Designing a nanobody against Brachyspira Prp

The target was the ribosomal processing cysteine protease Prp from Brachyspira, possibly a single domain of it. The site combined a helical face with neighbouring strands and a short loop.

Target sequence: MASLVYIVYNSDSIMKCITVEGHAGIKKSGEGYEVCIALSILAQAMYKALIHTVGKKFLKYKTDDGLLSLELINIDKLDADKKKEYELVSNGYLIGIKSLIKEYPDFIKYKEEYKNGT

The binder was a nanobody (VHH) of 118 residues, numbered sequentially along the chain rather than by an antibody scheme.

Starting sequence: EVQLQASGGGLVQPGGSLRLSCAASGITSPINEMSWYRQAPGKQREVVATIFTVRIAEYQDSVEGRFTISRDMAKNTVYLQMNSLKPEDTAVYFCNAAIYEDGAQNYWGQGTQVTVSS

Predicted structure:
């Protein structure tokens, strides 16, 4: 079974929303368990880094059994320096996601959406 | 079926520039990653530049600082701007598109010749 990574970008190519969905309670090696752990750690690390850079008031973070989502909010109040910090942290996340996809392509479904799409 | 059409190759003197284009058609899911590869006579095909989503570009060490990969999402086209060309850049250049929605699916274009004559 595969985990889902779903990313929504806004019209300025800013990562607006990230959803990570996997199989809750699976603890059996070789069935995507390691990938599920890695995806969770990457998302949690990104969230904590963003708290220290852009601040919690710009973030909406939810976790549920097998579901994690992170959203950037109040973008109109985010100054240029904080937007740059957000992009640097979120690029680090994307690099980690790319590495996992390349190594474990059968265990990750990666989907993206661009707001104001064609 | 995704089809890729590469163009923009040619003959150029050392120090010159070329811009390669690769247009994708037949798309039913957003392409997650686009890449340029090259193959010189008698050598194996090697990756030159990769862009994951619209954000993460990576380069072979020998071209970093000289080549720039970019995407136009509205045209479903990837570009390779090649500056400060050297004779060792002479090769057939191929584009690749990858979709990671359900396993890794890769699509290849036909090559375009780049010749840098001293």

At the start, binder F52 and I56 in CDR2 lay against the target helix around L94, with binder R55 hydrogen bonding nearby. Binder E33 and E58 formed salt bridges to target K98, and CDR3 met target I101, K102, Y110 and K111. All structures and effects on binding described here were computed, and none was measured. Each variant was built on, and compared with, the best design so far, called the incumbent.

1. Predicted binding under T50I, F52G, Y100H and A104M was severely impaired. Binder F52 had rested against target L94, K98 and Y110, and Y100 against target I101, while T50 and A104 had only grazed the surface. The variant could not be placed with confidence. Losing the F52 ring was a plausible cause, but the four mutations could not be judged separately.

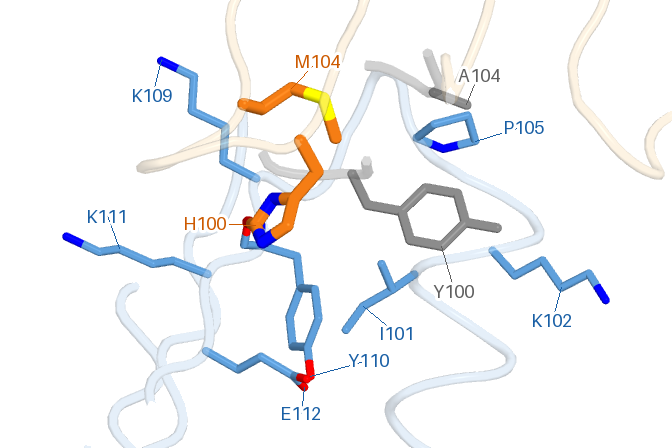
Y100H and A104M near target I101, K102, P105 and Y110, with old side chains in gray, new ones in orange and target residues in blue. Only one of the repeated predictions is pictured each time, with dashes for its possible hydrogen bonds; the text counts only contacts that most of the models share.

2. The predicted affinity conferred by Y100F trailed that of the incumbent by a wide margin. In CDR3, the tyrosine had packed against target I101, hydrogen bonded to K102 and paired its backbone with that of Y110. Phenylalanine lacks only the hydroxyl, yet no reliable pose emerged, suggesting that a polar tip was useful here.

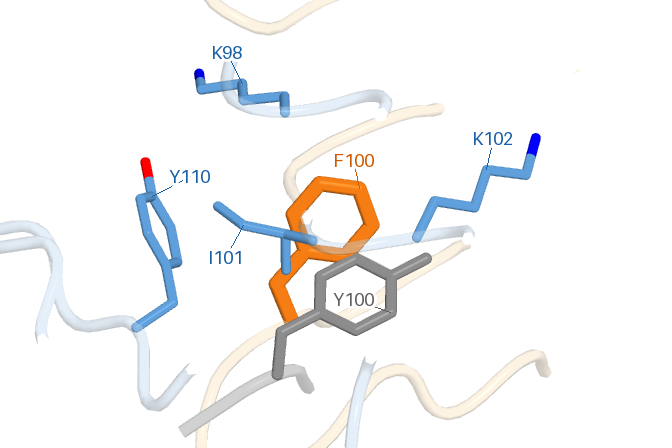
Y100F beside target K98, I101, K102 and Y110.

3. What I56V did was sharply reduce predicted binding. The CDR2 isoleucine had covered target N91, L94 and I95, and with valine the complex was no longer modelled convincingly. Being one carbon shorter, valine may have filled this largely hydrophobic patch less well.

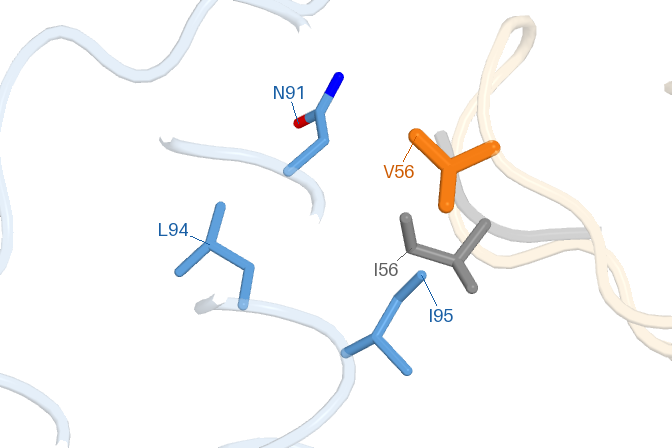
I56V beside target N91, L94 and I95.

4. Against the target, the P30N form was predicted to perform better than the incumbent. The CDR1 proline had only brushed target E112, whereas asparagine hydrogen bonded to its backbone. An amide can donate a hydrogen bond and proline cannot, which probably contributed, as might a freer loop. P30N was carried forward.

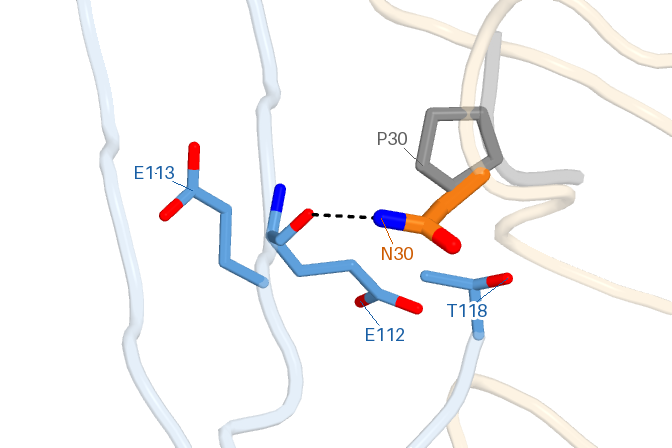
P30N near target E112, E113 and T118.

5. Introduced into the binder, T53S gave an improved predicted affinity. This CDR2 threonine had packed against target E112, while serine hydrogen bonded to both Y9 and E112. Binder V54 and R55 also gained packing against target Y9. Removing the methyl group apparently let the loop settle closer to the strands, and T53S joined P30N in the incumbent.

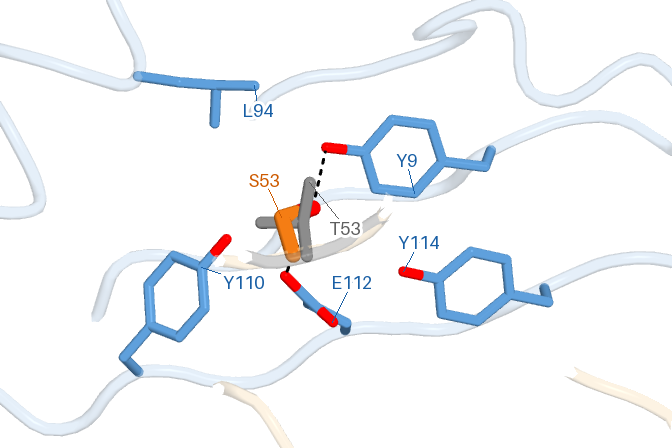
T53S among target Y9, L94, Y110, E112 and Y114.

6. A104Y seemed, in the prediction, to hurt binding badly. Alanine at this CDR3 position had made only glancing contact with target P105, and the much larger tyrosine did no more. The contacts did not explain the loss.

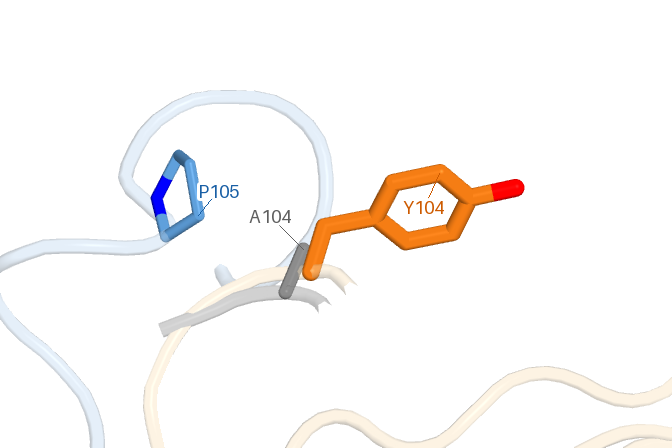
A104Y beside target P105.

7. Modelled binding under G103M was impaired. The CDR3 glycine had lightly touched target P105 and D106, but methionine found no lasting partner, and binder R55 lost its packing on target Y9. Glycine permits backbone shapes that other residues resist, so the loop may have needed that freedom.

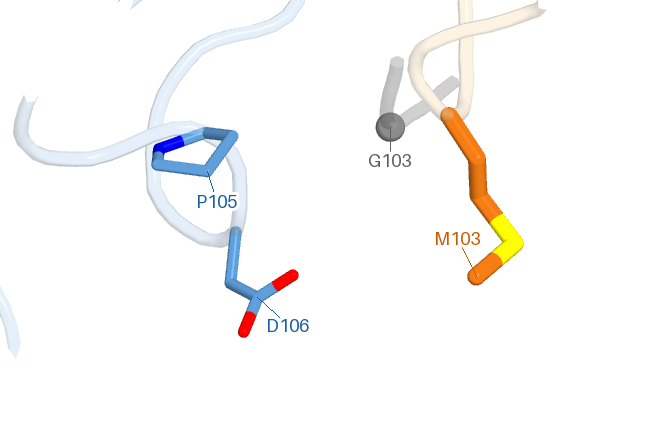
G103M near target P105 and D106.

8. The computed affinity conferred by F52I, V54E, I56L and D102M fell far short of the incumbent's. Binder I52 kept target K98 and reached L94, but gave up the ring's contacts with I101 and Y110. Binder E54 lost target Y9, L56 lost target L94, and M102 remained peripheral. The hydrogen bonds from binder S53 also vanished. New contacts with target K98 and S13 apparently did not compensate, though no single mutation could be blamed.

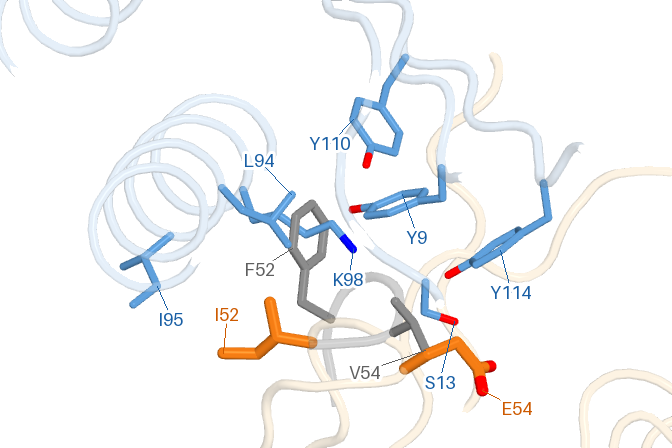
F52I and V54E with target Y9, S13, L94, K98, Y110 and Y114.

9. Together, S53L, R55Y, E58D and E101D greatly reduced predicted binding, leaving no dependable pose. Leucine could not repeat the serine's hydrogen bonds to target Y9 and E112. Tyrosine replaced an arginine that had bonded to target S90, N91 and the E87 backbone. The aspartates kept their charge but had less reach toward target K98 and K111. Any of these changes could have mattered.

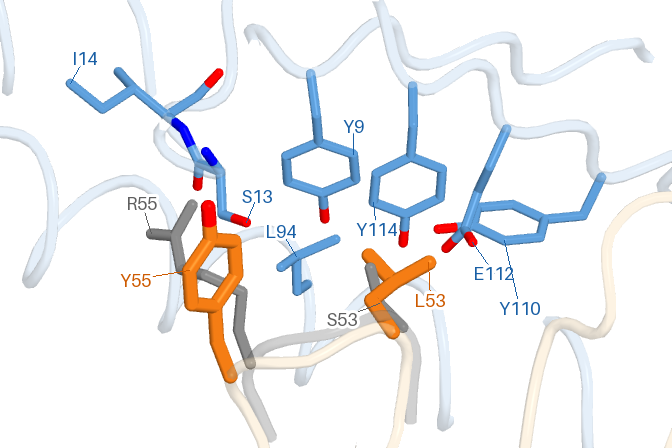
R55Y and S53L, laid onto the earlier design's pose, near target Y9, S13, L94 and E112.

10. The form carrying N30P, F52L, R55N and E101S was predicted to perform far worse than the incumbent. Restoring proline removed the hydrogen bond to the target E112 backbone, and binder L52 held K98 but neither I101 nor Y110 on the target. Binder N55 traded the arginine's network for a bond to the target S13 backbone, while S101 traded the K111 salt bridge for backbone pairing with target Y110. Binder E33 lost its bridge to target K98, and S53 its hydrogen bonds. These losses probably outweighed the new contacts.

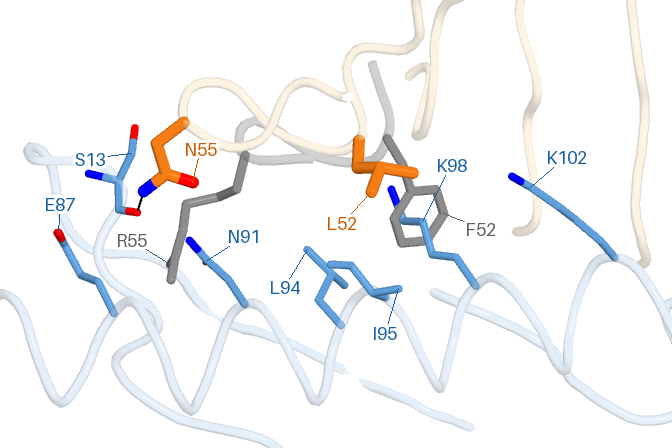
R55N and F52L near target S13, E87, N91, L94 and K98.

11. Introduced alone, F52Y gave a heavily compromised predicted affinity. The phenylalanine had sat against target K98, I101 and Y110, and with tyrosine the binder's position became uncertain. The added hydroxyl probably lacked room or a polar partner among these hydrocarbon surfaces, which include the long stem of the lysine.

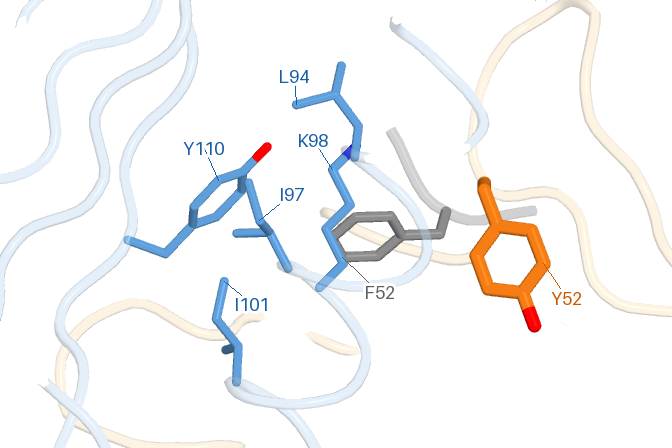
F52Y among target L94, I97, K98, I101 and Y110.

12. N30D, N32H, F52L and I56V together appeared very damaging to modelled binding. Binder D30 lost the hydrogen bond to the target E112 backbone, as might be expected of a carboxylate beside an acidic residue. Binder H32 added a bond to the target Y110 backbone and packing on E112. Binder L52 touched target L94 and K98 but lacked the ring's contacts with I101 and Y110. Binder V56 kept all of isoleucine's partners, a reminder that touching the same residues need not mean fitting as well.

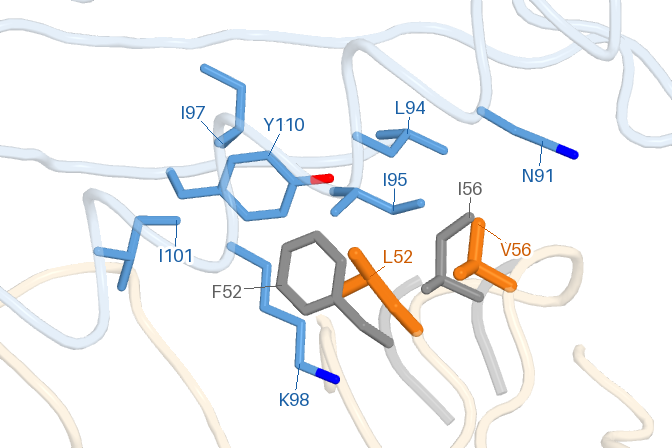
F52L and I56V near target N91, L94, I95, K98, I101 and Y110.

13. Predicted binding under S53N, V54P, R55N and Y100F was strongly impaired. Binder N53 still hydrogen bonded to target E112 but no longer to Y9, P54 lost target Y114, and N55 made no persistent contact. Binder F100 packed against target K98, I101, K102 and Y110 without the tyrosine's hydrogen bonds, while F52 moved off I101 and Y110 toward target I95. The lost polar contacts were a likely cause, though none was tested separately here.

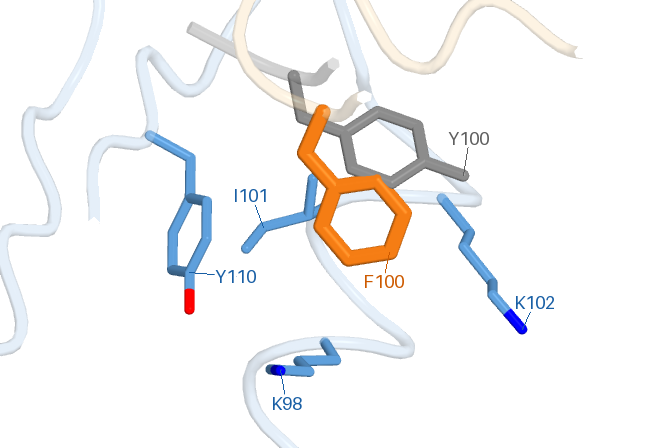
Y100F with target K98, I101, K102 and Y110.

14. The expected affinity conferred by E33F, F52D, I56H and Y100E lay far below the incumbent's, and no trustworthy pose was found. Binder E33 had formed salt bridges with target K98 and K102, which phenylalanine cannot do. The other mutations put charged or polar groups where binder side chains had packed on target L94, I95, I101 and Y110. Burying such groups is costly, which may explain the combined result.

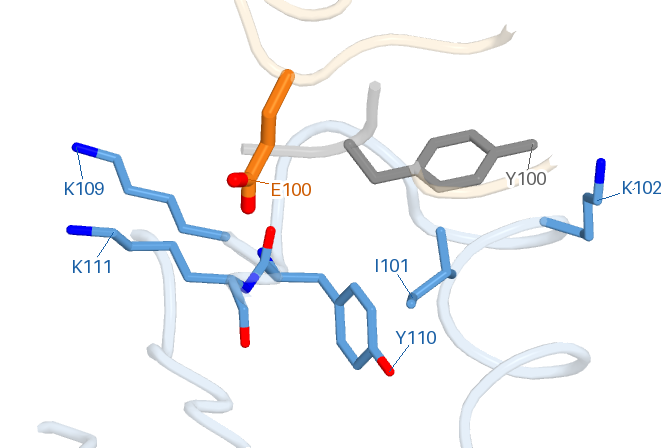
Y100E, laid onto the earlier design's pose, near target I101, K102, Y110 and K111.

15. What V54P, I56L, Y100Q and A104Y did together was boost predicted binding, and the pose shifted. Binder Q100 kept target I101 but exchanged the tyrosine's bonds to K102 and Y110 for hydrogen bonds to the target backbone at P105 and I108. Binder Y104 now packed on target I101, K102 and P105. Binder P54 retained target S13 and Y114 while releasing Y9, and L56 retained target N91 and I95 while releasing L94. In CDR1, N30 left the target E112 backbone to pack on Y110, and N32 gained hydrogen bonds with target K98 as E33 lost its salt bridge there. Since A104Y had fared badly alone, its effect evidently depended on the accompanying mutations, perhaps through the new pose. All four were carried forward, with none individually credited.

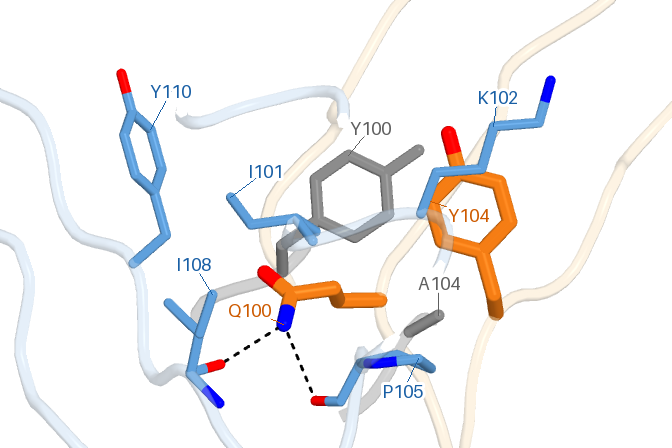
Y100Q and A104Y with target I101, K102, P105, I108 and Y110.

16. Against the target, the S53Y form was predicted to do far worse than the incumbent. In the shifted pose, serine had only skimmed target Y9, L94 and Y114. Tyrosine packed on Y9, but binder F52 lost target I95 and binder R55 lost target I14. The bulky ring probably displaced its neighbours in CDR2.

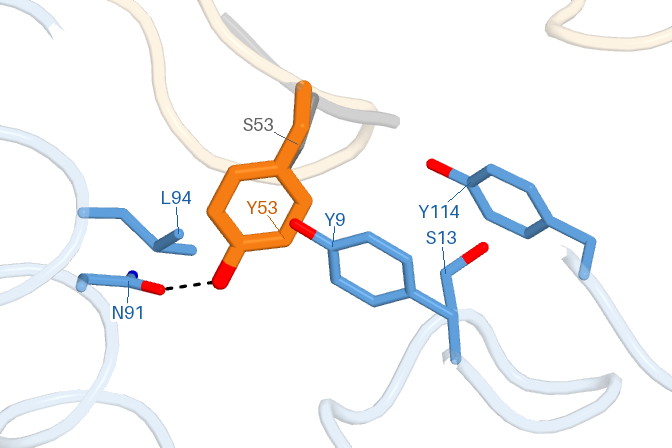
S53Y among target Y9, S13, N91, L94 and Y114.

The best design overall was variant 15, carrying P30N, T53S, V54P, I56L, Y100Q and A104Y. Its interface was modelled with confidence, and its predicted binding was far better than that of the starting design.

Final sequence: EVQLQASGGGLVQPGGSLRLSCAASGITSNINEMSWYRQAPGKQREVVATIFSPRLAEYQDSVEGRFTISRDMAKNTVYLQMNSLKPEDTAVYFCNAAIQEDGYQNYWGQGTQVTVSS

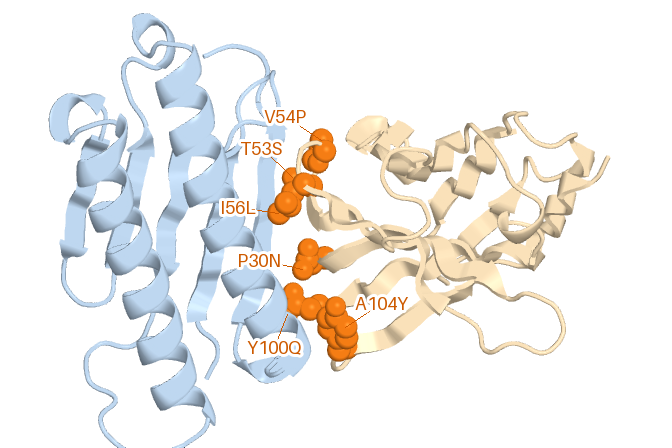
The whole final complex, with the target in pale blue, the binder in pale orange and side chains that differ from the start as orange spheres.

The predictions favored hydrophobic cover for the target helix, with phenylalanine at binder position 52 against target I95 and K98, and leucine or isoleucine at 56 against target N91 and I95. Between them, they favored a small serine at 53 and arginine at 55, which finally formed a salt bridge with target E87 and a hydrogen bond to the D12 backbone. Binder P54 and the framework residue M73 covered target Y114, although neither was tested alone.

In CDR1, the predictions favored asparagine over proline at 30, with N32 engaging target K98. In CDR3, they favored glycine at 103 and a side chain able to hydrogen bond at 100. The best arrangement placed binder Q100 and Y104 around target I101 and P105, and was supported only together with P54 and L56. The changes to avoid, by these predictions, were a hydroxyl on the ring at 52, bulk at 53 or 103, valine at 56, phenylalanine at 100, and tyrosine at 104 on its own. Every variant that replaced F52 or R55 was also predicted to bind far worse, though most carried other mutations too.